# Antibody substitutions at an acyl carrier protein interface

Target, an acyl carrier protein from Alphaproteobacteria: MNIEEKIRTLITQNVGGVDGNAIPSDAILLEAGLDSLDTATVLLEVQEEFDITLPEGQENDFDTIAKMTKFVSNLLK

Starting antibody Fv: VH: EVQLVESGGGLIQPGGSLRLSCAASGLTISKYDMHWVRQAPGKGLEWVSVLLRSGSTYYADSVKGRFTISRNNSKNTLYLQMNSLRAEDTAIYYCAREEGYILSSWGQGTLVTVSS VL: DIQMTQSPSSVSASVGDRVTITCRASQGVGNLVAWYQQKPGKAPQLLIYAGDFLWSGVPPRFSGSGSGTDFTLTITSLQPEDFASYYCQQSYSYPRLTFGGGTKVEIK

Modelled complex:
């Protein structure tokens, strides 16, 4: 399993008109074609896919693919 | 916005029973794993118990068989039933919410003193 | 059980000092270590989570580092509000948690 690849797939699957593979890993998602509902949906899908809880109020720690990948990687054994 | 308020602590003799409550606001308790952590006077933090959002329960060896964690979802309240209390159970008891494998919100604690 | 051996148990320091606190896990715990600050009479508050992520509102003078068995909390310029007790916590054995024994940072 490649964590980054799964996150990019979740973006493609859940955000209409956006190719998750076209987003640079360090791009802020709100600046890369996602709106606030899109980003909330992606974060919910990441929580479901990896069976983790993302802390509320820490959204700036998850606002890029790279940050989400790092966070998920740090939580998995 | 999130508040956890513990109550039910007090002075009790060894062998006695006590039930702690943790009333939550600003979160729905059944959506999170909820923990009890205690701290004896002048000592460090000791994990006590967890109730997973799935309903599963786990306990520290020091309290297993004597303590029972539970919740009432309609009252949004977590409980710790403490039986066969011992002097070493004397502590401030905190309830806490887990997010991302850490305890992100804590109550102020309630003091339990077990003494003759 | 995974033991977390925290050192030192106390440190006397002055405002402006660099303070380093360590935790050693009895086995590898990956990056599943958090750090808490506790002021007298108050509940612990989260500082660092998932190894090195800074909790929102925590000043940047706090940092976490390490992986595997050896973890460090660093305060780069101690402030008056930083005199407190500090605890590491592993969650590798989640749902069971283990705290370090604590480090009290005192004014010199």
């Amino acid at each position: 399993m490649n964590i980054e690849e799964k996150i990019r797939t979740l973006i493609t699957q859940n955000v209409g008109g956006v190719d998750g593979n076209a987003i640079p890993s360090d791009a802020i998602l709100l600046e890369a074609g996602l709106d606030s509902l899109d980003t909330a949906t992606v974060l919910l899908e990441v929580q479901e896919e990896f069976d983790i809880t993302l802390p509320e109020g820490q959204e700036n720690d998850f606002d890029t693919i790279a940050k989400m990948t790092k966070f998920v990687s740090n939580l998995l054994k | 916005e999130v508040q956890l308020v513990e109550s039910g602590g007090g002075l009790i003799q060894p062998g006695g029973s006590l039930r702690l409550s943790c009333a939550a606001s600003g979160l729905t308790i059944s959506k999170y794993d909820m923990h009890w952590v205690r701290q004896a006077p002048g000592k460090g933090l000791e994990w006590v118990s967890v109730l997973l959002r799935s309903g599963s329960t786990y306990y520290a060896d020091s309290v297993k068989g004597r303590f029972t964690i539970s919740r009432n979802n309609s009252k949004n309240t977590l409980y710790l039933q403490m039986n066969s209390l011992r002097a070493e159970d004397t502590a401030i008891y905190y309830c806490a919410r887990e997010e991302g494998y850490i305890l992100s919100s804590w109550g102020q604690g309630t003091l339990v003193t077990v003494s003759s | 059980d995974i033991q977390m051996t925290q050192s030192p148990s106390s440190v006397s320091a002055s405002v402006g000092d660099r303070v380093t606190i360590t935790c050693r896990a009895s086995q590898g715990v990956g990056n599943l270590v958090a750090w808490y600050q506790q002021k007298p009479g108050k509940a612990p508050q989260l500082l660092i989570y998932a190894g090195d992520f800074l909790w929102s509102g925590v000043p940047p003078r706090f940092s976490g580092s390490g992986s595997g068995t050896d973890f460090t909390l660093t305060i780069t310029s101690l402030q008056p509000e930083d005199f407190a007790s500090y605890y590491c916590q592993q969650s590798y054995s989640y749902p069971r948690l283990t705290f370090g024994g604590g480090t009290k940072v005192e004014i010199k």

The site combined a target loop, including Thr53, Pro55, Glu56 and Gln58, with a helical surface bearing Asp61, Lys70, Phe71, Asn74 and Leu75, followed by the terminal Lys77. The heavy chain mostly met the loop, while the light chain covered the helical surface and reached the loop too. Residues are numbered sequentially along each chain. All structures and binding changes here were predicted by computation, and none was measured.

## CDR-L2 and the neighbouring loops

Variant 1 carried light-chain D52N/W55L. Asp52 had formed a salt bridge with target Lys70, and Trp55 had rested against target Pro55 and Gln58. Computed binding went down sharply from the start, and no reliable bound structure emerged. Losing the charge, the broad indole surface or both could have been responsible.

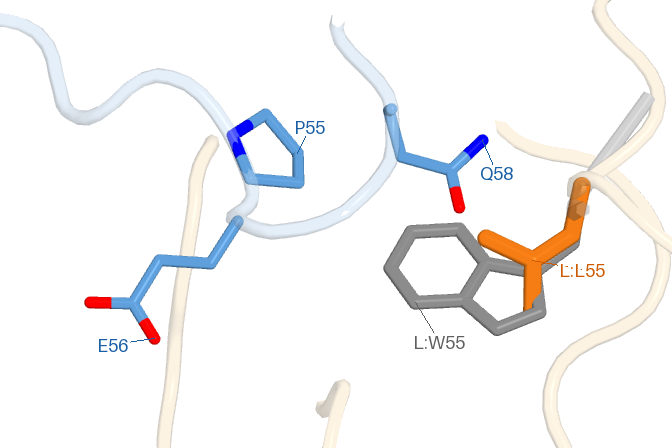
Light-chain W55L overlaid on the earlier pose, with the old side chain gray, the new one orange and target Pro55, Glu56 and Gln58 blue. Dashes in these pictures mark polar contacts in a single prediction; the discussion ignores those that don't recur across predictions.

Variant 2 combined heavy-chain E99V with light-chain L54F/Y92R. Heavy-chain Glu99 had touched target Thr53 and Pro55 and hydrogen-bonded to the backbone of target Glu56, despite their like charges. Light-chain Leu54 had grazed target Gln58 and Asp61, and light-chain Tyr92 had held target Lys77. The result was a predicted loss, with an uncertain pose. Valine cannot make a side-chain hydrogen bond, and arginine may have repelled the lysine.

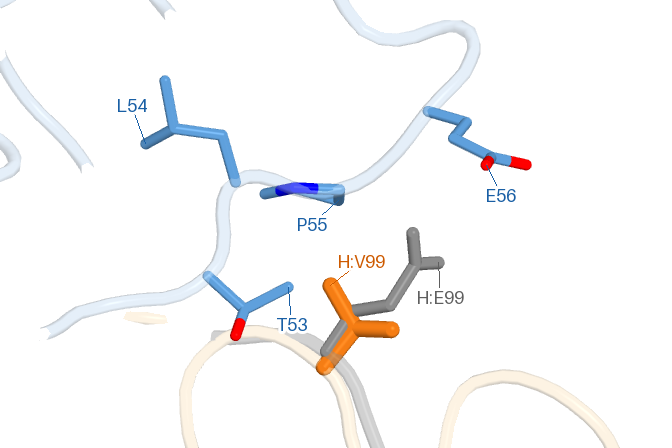
Heavy-chain E99V beside target Thr53, Leu54, Pro55 and Glu56.

Light-chain Y49S/F53P, in variant 3, replaced two rings lying against target Phe71. Framework Tyr49 had also touched target Pro55 and hydrogen-bonded to target Asp61, while Phe53 had met target Asp61 and Lys70. A large predicted loss followed, leaving the start as the best design so far. The pose was unresolved, perhaps because aromatic packing was lost or proline distorted CDR-L2.

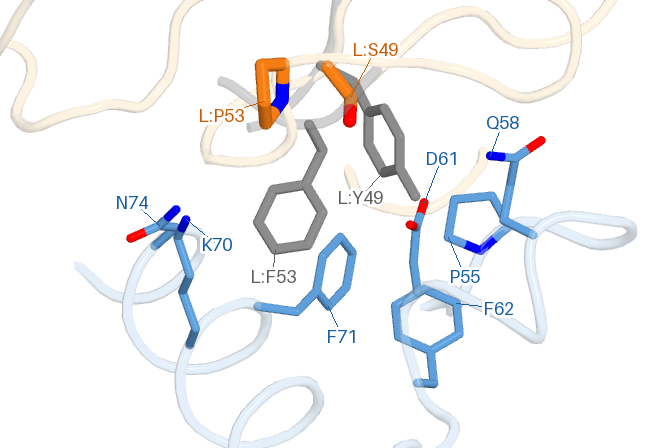
Light-chain Y49S/F53P overlaid on the earlier pose, near target Pro55, Asp61, Lys70 and Phe71.

## The CDR-H1, CDR-H3 and CDR-L1 contacts

Variant 4 joined heavy-chain Y32M to light-chain L54I/Y94K. Heavy-chain Tyr32 had hydrogen-bonded to target Glu56, whereas light-chain Leu54 had only brushed target Gln58 and Asp61, and light-chain Tyr94 target Lys77. Computed binding was essentially unchanged, and the substitutions were not kept. Neither the methionine nor the lysine made steady contact. Heavy-chain Arg53 and Arg97 lost their links to target Thr53 and Glu56, while light-chain Leu32 reached target Lys77. Those polar links may have been dispensable, or their loss offset.

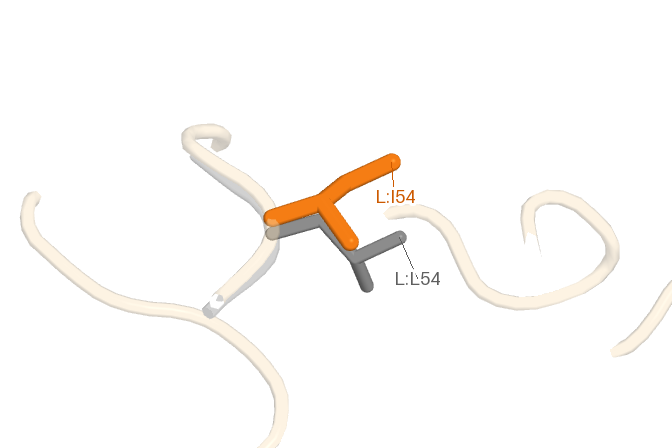
Light-chain L54I, with no target residue close enough to draw.

Variant 5 introduced heavy-chain G100A and light-chain N31K. The glycine had shared a backbone-to-backbone hydrogen bond with target Thr53, and the asparagine had touched and hydrogen-bonded to target Asn74. Computed binding went up, making this the best design so far. Heavy-chain Ala100 kept the backbone bond and added contact with target Pro55, while light-chain Lys31 lay against target Asn74 without the hydrogen bond. A methyl group against the proline ring plausibly helped, though neither substitution was tested alone.

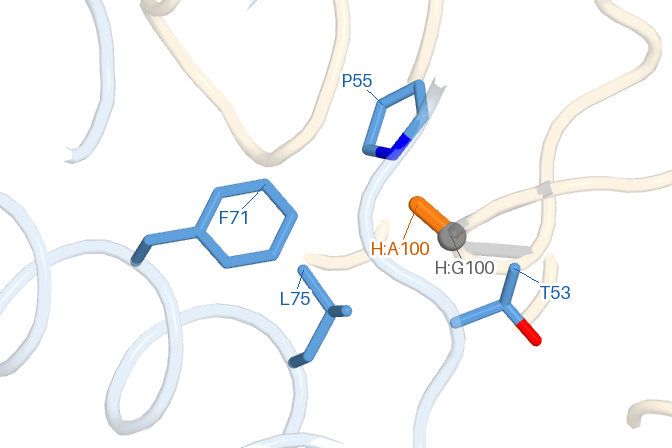
Heavy-chain G100A among target Thr53, Pro55, Phe71 and Leu75.

## Around target Phe71 and Leu75

In variant 6, heavy-chain Y101L accompanied light-chain Y49E. The heavy-chain tyrosine had leaned on target Leu75, and the light-chain one had engaged target Pro55, Asp61 and Phe71. The predicted loss was large, and no dependable pose remained. Glutamate probably suited neither the nonpolar rings nor the nearby aspartate, although the leucine may have contributed.

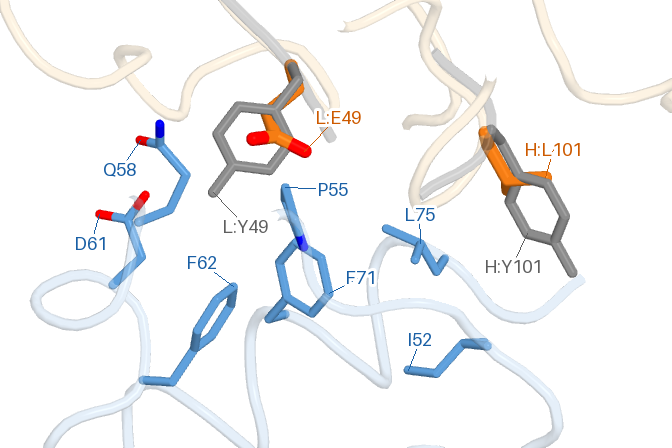
Light-chain Y49E and heavy-chain Y101L overlaid on the earlier pose, near target Pro55, Asp61, Phe71 and Leu75.

Variant 7 was light-chain A50L/D52V. Ala50 had sat against target Phe71, its backbone bonded to target Asn74, and Asp52 had paired with target Lys70. Computed binding fell steeply. The new contacts could not be assigned, but leucine may have crowded a tight space, and valine could not supply the salt bridge.

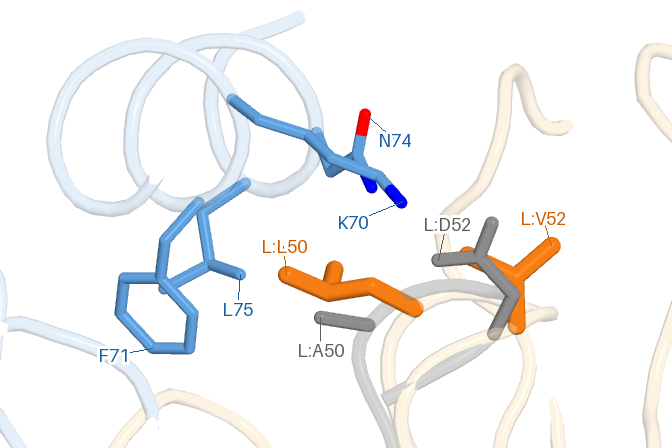
Light-chain A50L/D52V overlaid on the earlier pose, near target Lys70, Phe71, Asn74 and Leu75.

Variant 8, light-chain L32G/D52N/F53W, altered the leucine on target Leu75, the aspartate paired with target Lys70 and the ring against target Asp61, Lys70 and Phe71. It gave a large predicted loss and no trustworthy pose. Every variant removing light-chain Asp52 had fared this way, suggesting that its charge mattered, though other substitutions always came along.

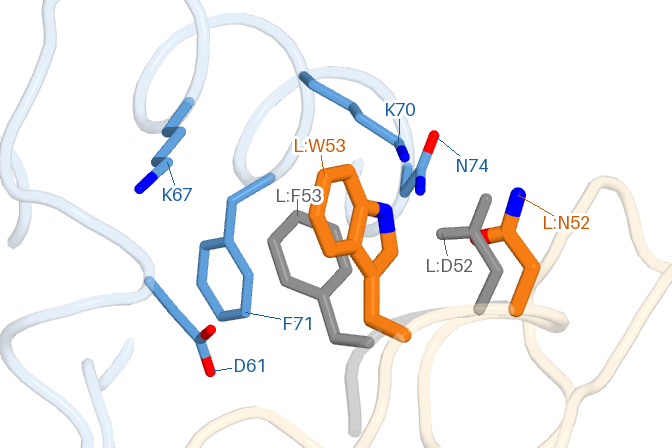
Light-chain D52N/F53W overlaid on the earlier pose, near target Asp61, Lys70, Phe71 and Asn74.

## In and around CDR-H3

Variant 9 combined heavy-chain I102A/S104T with light-chain V29I, all at positions without steady target contact. A predicted gain made it the best design so far. The new residues made no steady contact either, but light-chain Ala50 now touched target Leu75, and light-chain Asp52 hydrogen-bonded to target Asn74. The effect was probably indirect, through a shift in how the loops settled.

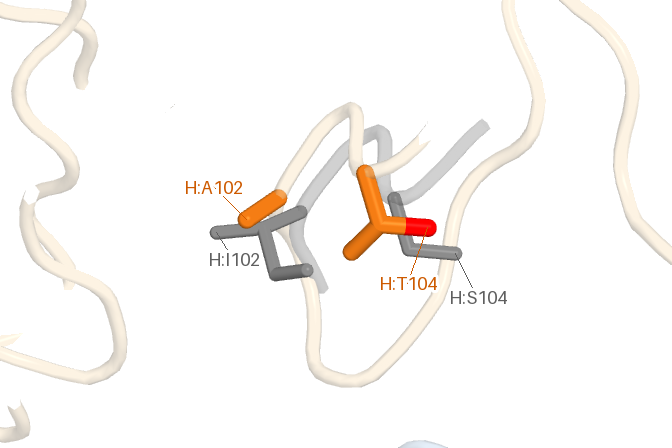
Heavy-chain I102A/S104T, with no target residue close enough to draw.

Heavy-chain Y32D/Y101G made up variant 10. Tyr32 had hydrogen-bonded to target Glu56, and Tyr101 had covered target Leu75. Computed binding dropped far, and the antibody could not be placed with confidence. Since methionine had been tolerated at heavy-chain position 32, likelier causes than the missing hydrogen bond were repulsion between the two acids, or lost packing and a looser CDR-H3 with glycine.

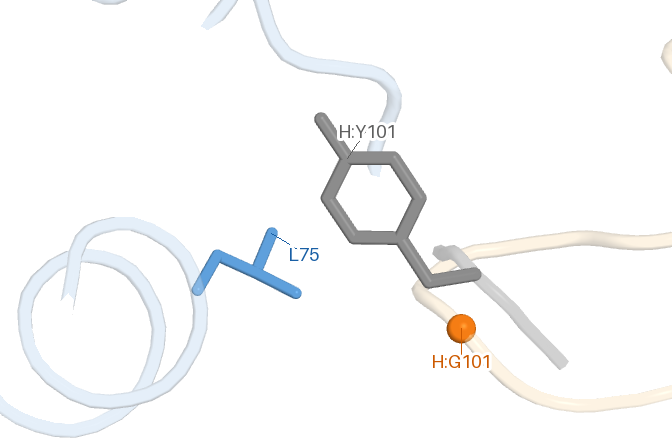
Heavy-chain Y101G beside target Leu75.

## The light chain from target Gln58 to Lys77

Variant 11 carried light-chain L32F/S56P. Leu32 had contacted target Leu75, and the Ser56 backbone had hydrogen-bonded to target Gln58. The outcome was a large predicted loss. The phenylalanine spread over target Leu75, Leu76 and Lys77, while the proline touched target Gln58 without the bond. Heavy-chain Arg53 lost its bond to target Thr53, and light-chain Phe53 its contact with target Asp61. Proline's lack of a backbone NH, or displacement by the bulkier ring, may have outweighed the added packing.

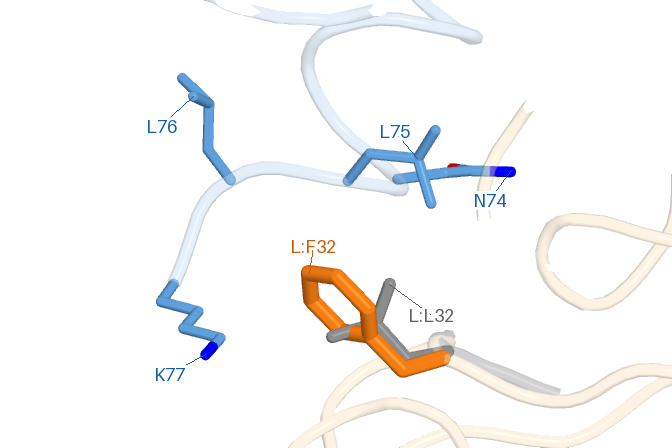
Light-chain L32F beside target Asn74, Leu75, Leu76 and Lys77.

Variant 12, light-chain G51L/S56L, replaced a glycine without steady target contact and the same serine at target Gln58. Computed binding rose, and this became the best design so far. Light-chain Leu51 only grazed target Asn74, and light-chain Leu56 kept the backbone bond. Elsewhere, light-chain Leu32 reached target Lys77, light-chain Tyr49 met target Phe62, and heavy-chain Ala100 gained backbone hydrogen bonding to target Thr53 as heavy-chain Arg53 lost its bond there. These scattered changes suggested a subtle reseating of the interface.

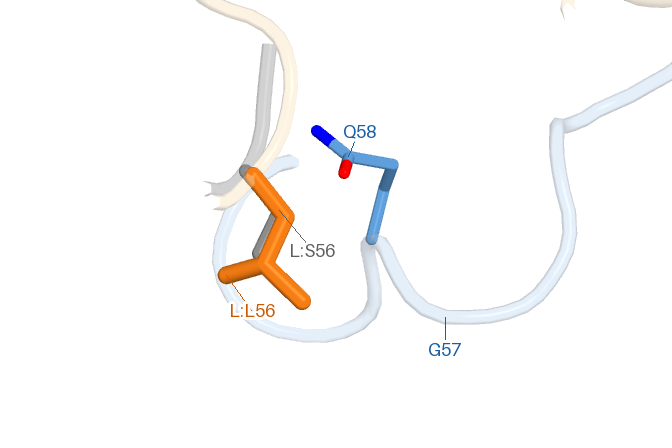
Light-chain S56L beside target Gly57 and Gln58.

Variant 13 exchanged aromatics through light-chain Y49F/F53W. Tyr49 had touched target Pro55, Gln58, Phe62 and Phe71 and hydrogen-bonded to target Asp61; Phe53 had lain across target Asp61, Lys70 and Phe71. Computed binding went far down, with no credible pose. An aromatic ring alone was apparently insufficient: the tyrosine's hydroxyl may have been needed, or tryptophan may have been too large.

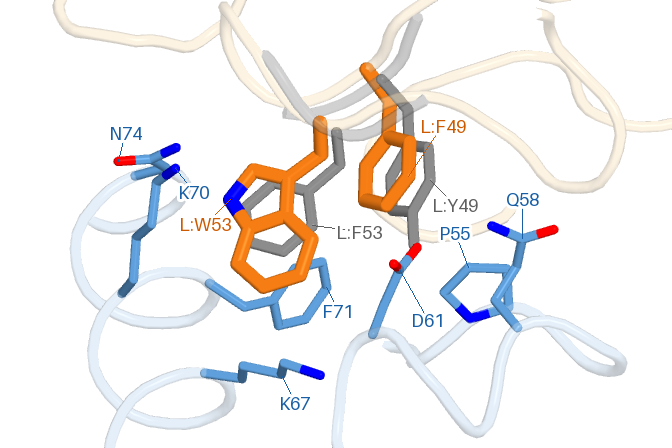
Light-chain Y49F/F53W overlaid on the earlier pose, near target Pro55, Asp61, Lys70 and Phe71.

In variant 14, light-chain L32R/Y49F changed the leucine against target Leu75 and Lys77 and removed the hydroxyl facing target Asp61. The predicted loss was again large and the pose undetermined. The shared substitution pointed toward the hydroxyl, but arginine beside a lysine offered another explanation.

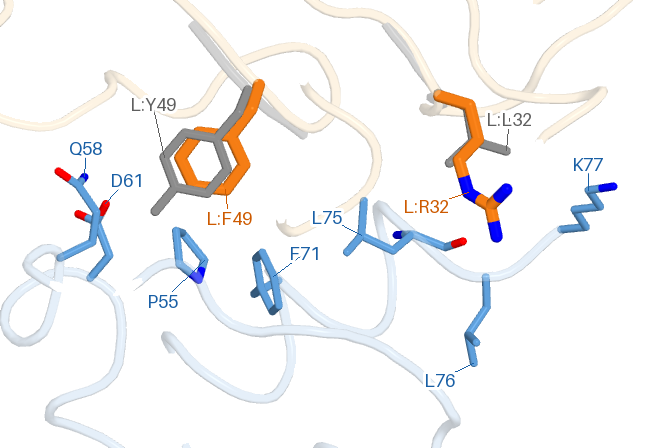
Light-chain L32R/Y49F overlaid on the earlier pose, near target Asp61, Phe71, Leu75 and Lys77.

## The target's loop and C terminus

Variant 15 paired heavy-chain A100G with light-chain L32A/L56S. Heavy-chain Ala100 had bonded to target Thr53 and touched target Pro55 and Phe71. Light-chain Leu32 had met target Leu75 and Lys77, and light-chain Leu56 had bonded to target Gln58. Computed binding held about level, and the variant was set aside. The restored glycine and serine each retained backbone bonding, but packing at the other two substituted sites than the serine's dwindled, and light-chain Asp52 lost its bond to target Asn74. Compensation may have come from heavy-chain Tyr32 settling against target Thr53 and Glu56, and heavy-chain Arg53 forming a salt bridge with target Asp51.

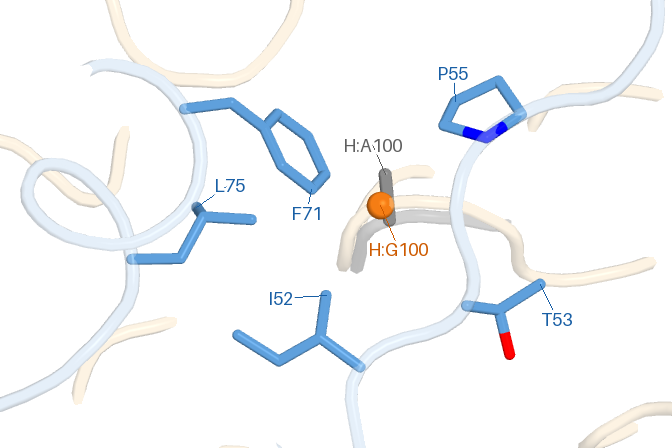
Heavy-chain A100G among target Thr53, Pro55, Phe71 and Leu75.

Variant 16 combined heavy-chain R97G with light-chain Y92G. The arginine had formed a salt bridge with target Glu56, and the tyrosine had held target Lys77 through packing and a backbone hydrogen bond. A large predicted loss resulted, without a reliable pose. Variant 4 had lost that salt bridge at no net cost, so the missing ring or glycine's flexibility seemed likelier causes.

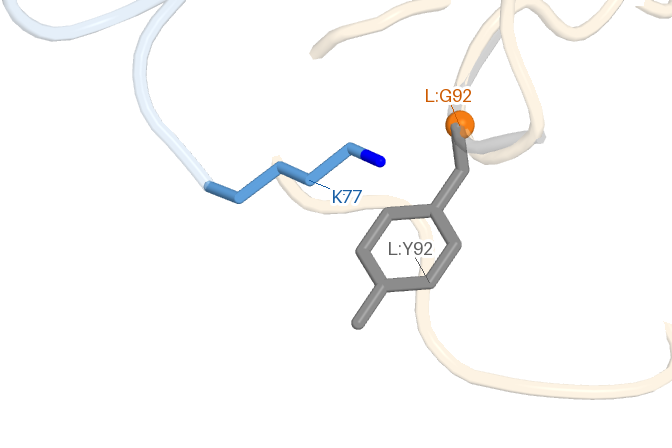
Light-chain Y92G overlaid on the earlier pose, beside target Lys77.

## The whole interface

Variant 12 was the best design overall, with a large predicted gain over the start. It carried heavy-chain G100A/I102A/S104T and light-chain V29I/N31K/G51L/S56L.

Its sequence: VH: EVQLVESGGGLIQPGGSLRLSCAASGLTISKYDMHWVRQAPGKGLEWVSVLLRSGSTYYADSVKGRFTISRNNSKNTLYLQMNSLRAEDTAIYYCAREEAYALTSWGQGTLVTVSS VL: DIQMTQSPSSVSASVGDRVTITCRASQGIGKLVAWYQQKPGKAPQLLIYALDFLWLGVPPRFSGSGSGTDFTLTITSLQPEDFASYYCQQSYSYPRLTFGGGTKVEIK

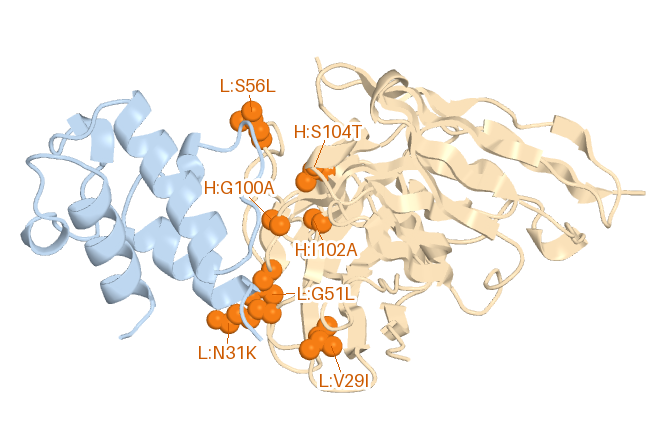
The final complex, with the target pale blue, the binder pale orange and side chains differing from the start as orange spheres.

The predictions favored closely fitted packing over target Pro55, Phe71 and Leu75, bordered by polar contacts. On the light chain, that meant Tyr49 with its hydroxyl toward target Asp61, a small Ala50, an acidic Asp52 facing target Lys70, and the rings of Phe53, Trp55 and Tyr92. Serine or leucine at light-chain position 56 preserved the backbone bond to target Gln58. On the heavy chain, they favored keeping Arg97 and Glu99 near target Glu56, a small residue at position 100 against target Thr53, and Tyr101 over target Leu75.

Predicted gains came with substitutions at the margins, behind the contacts or as small as a methyl group. Predicted losses accompanied altering the central aromatics, removing light-chain Asp52, putting proline in CDR-L2, replacing contacting tyrosines with glycine and introducing charges beside like charges. Because substitutions always came in groups, each single-position preference remains an inference.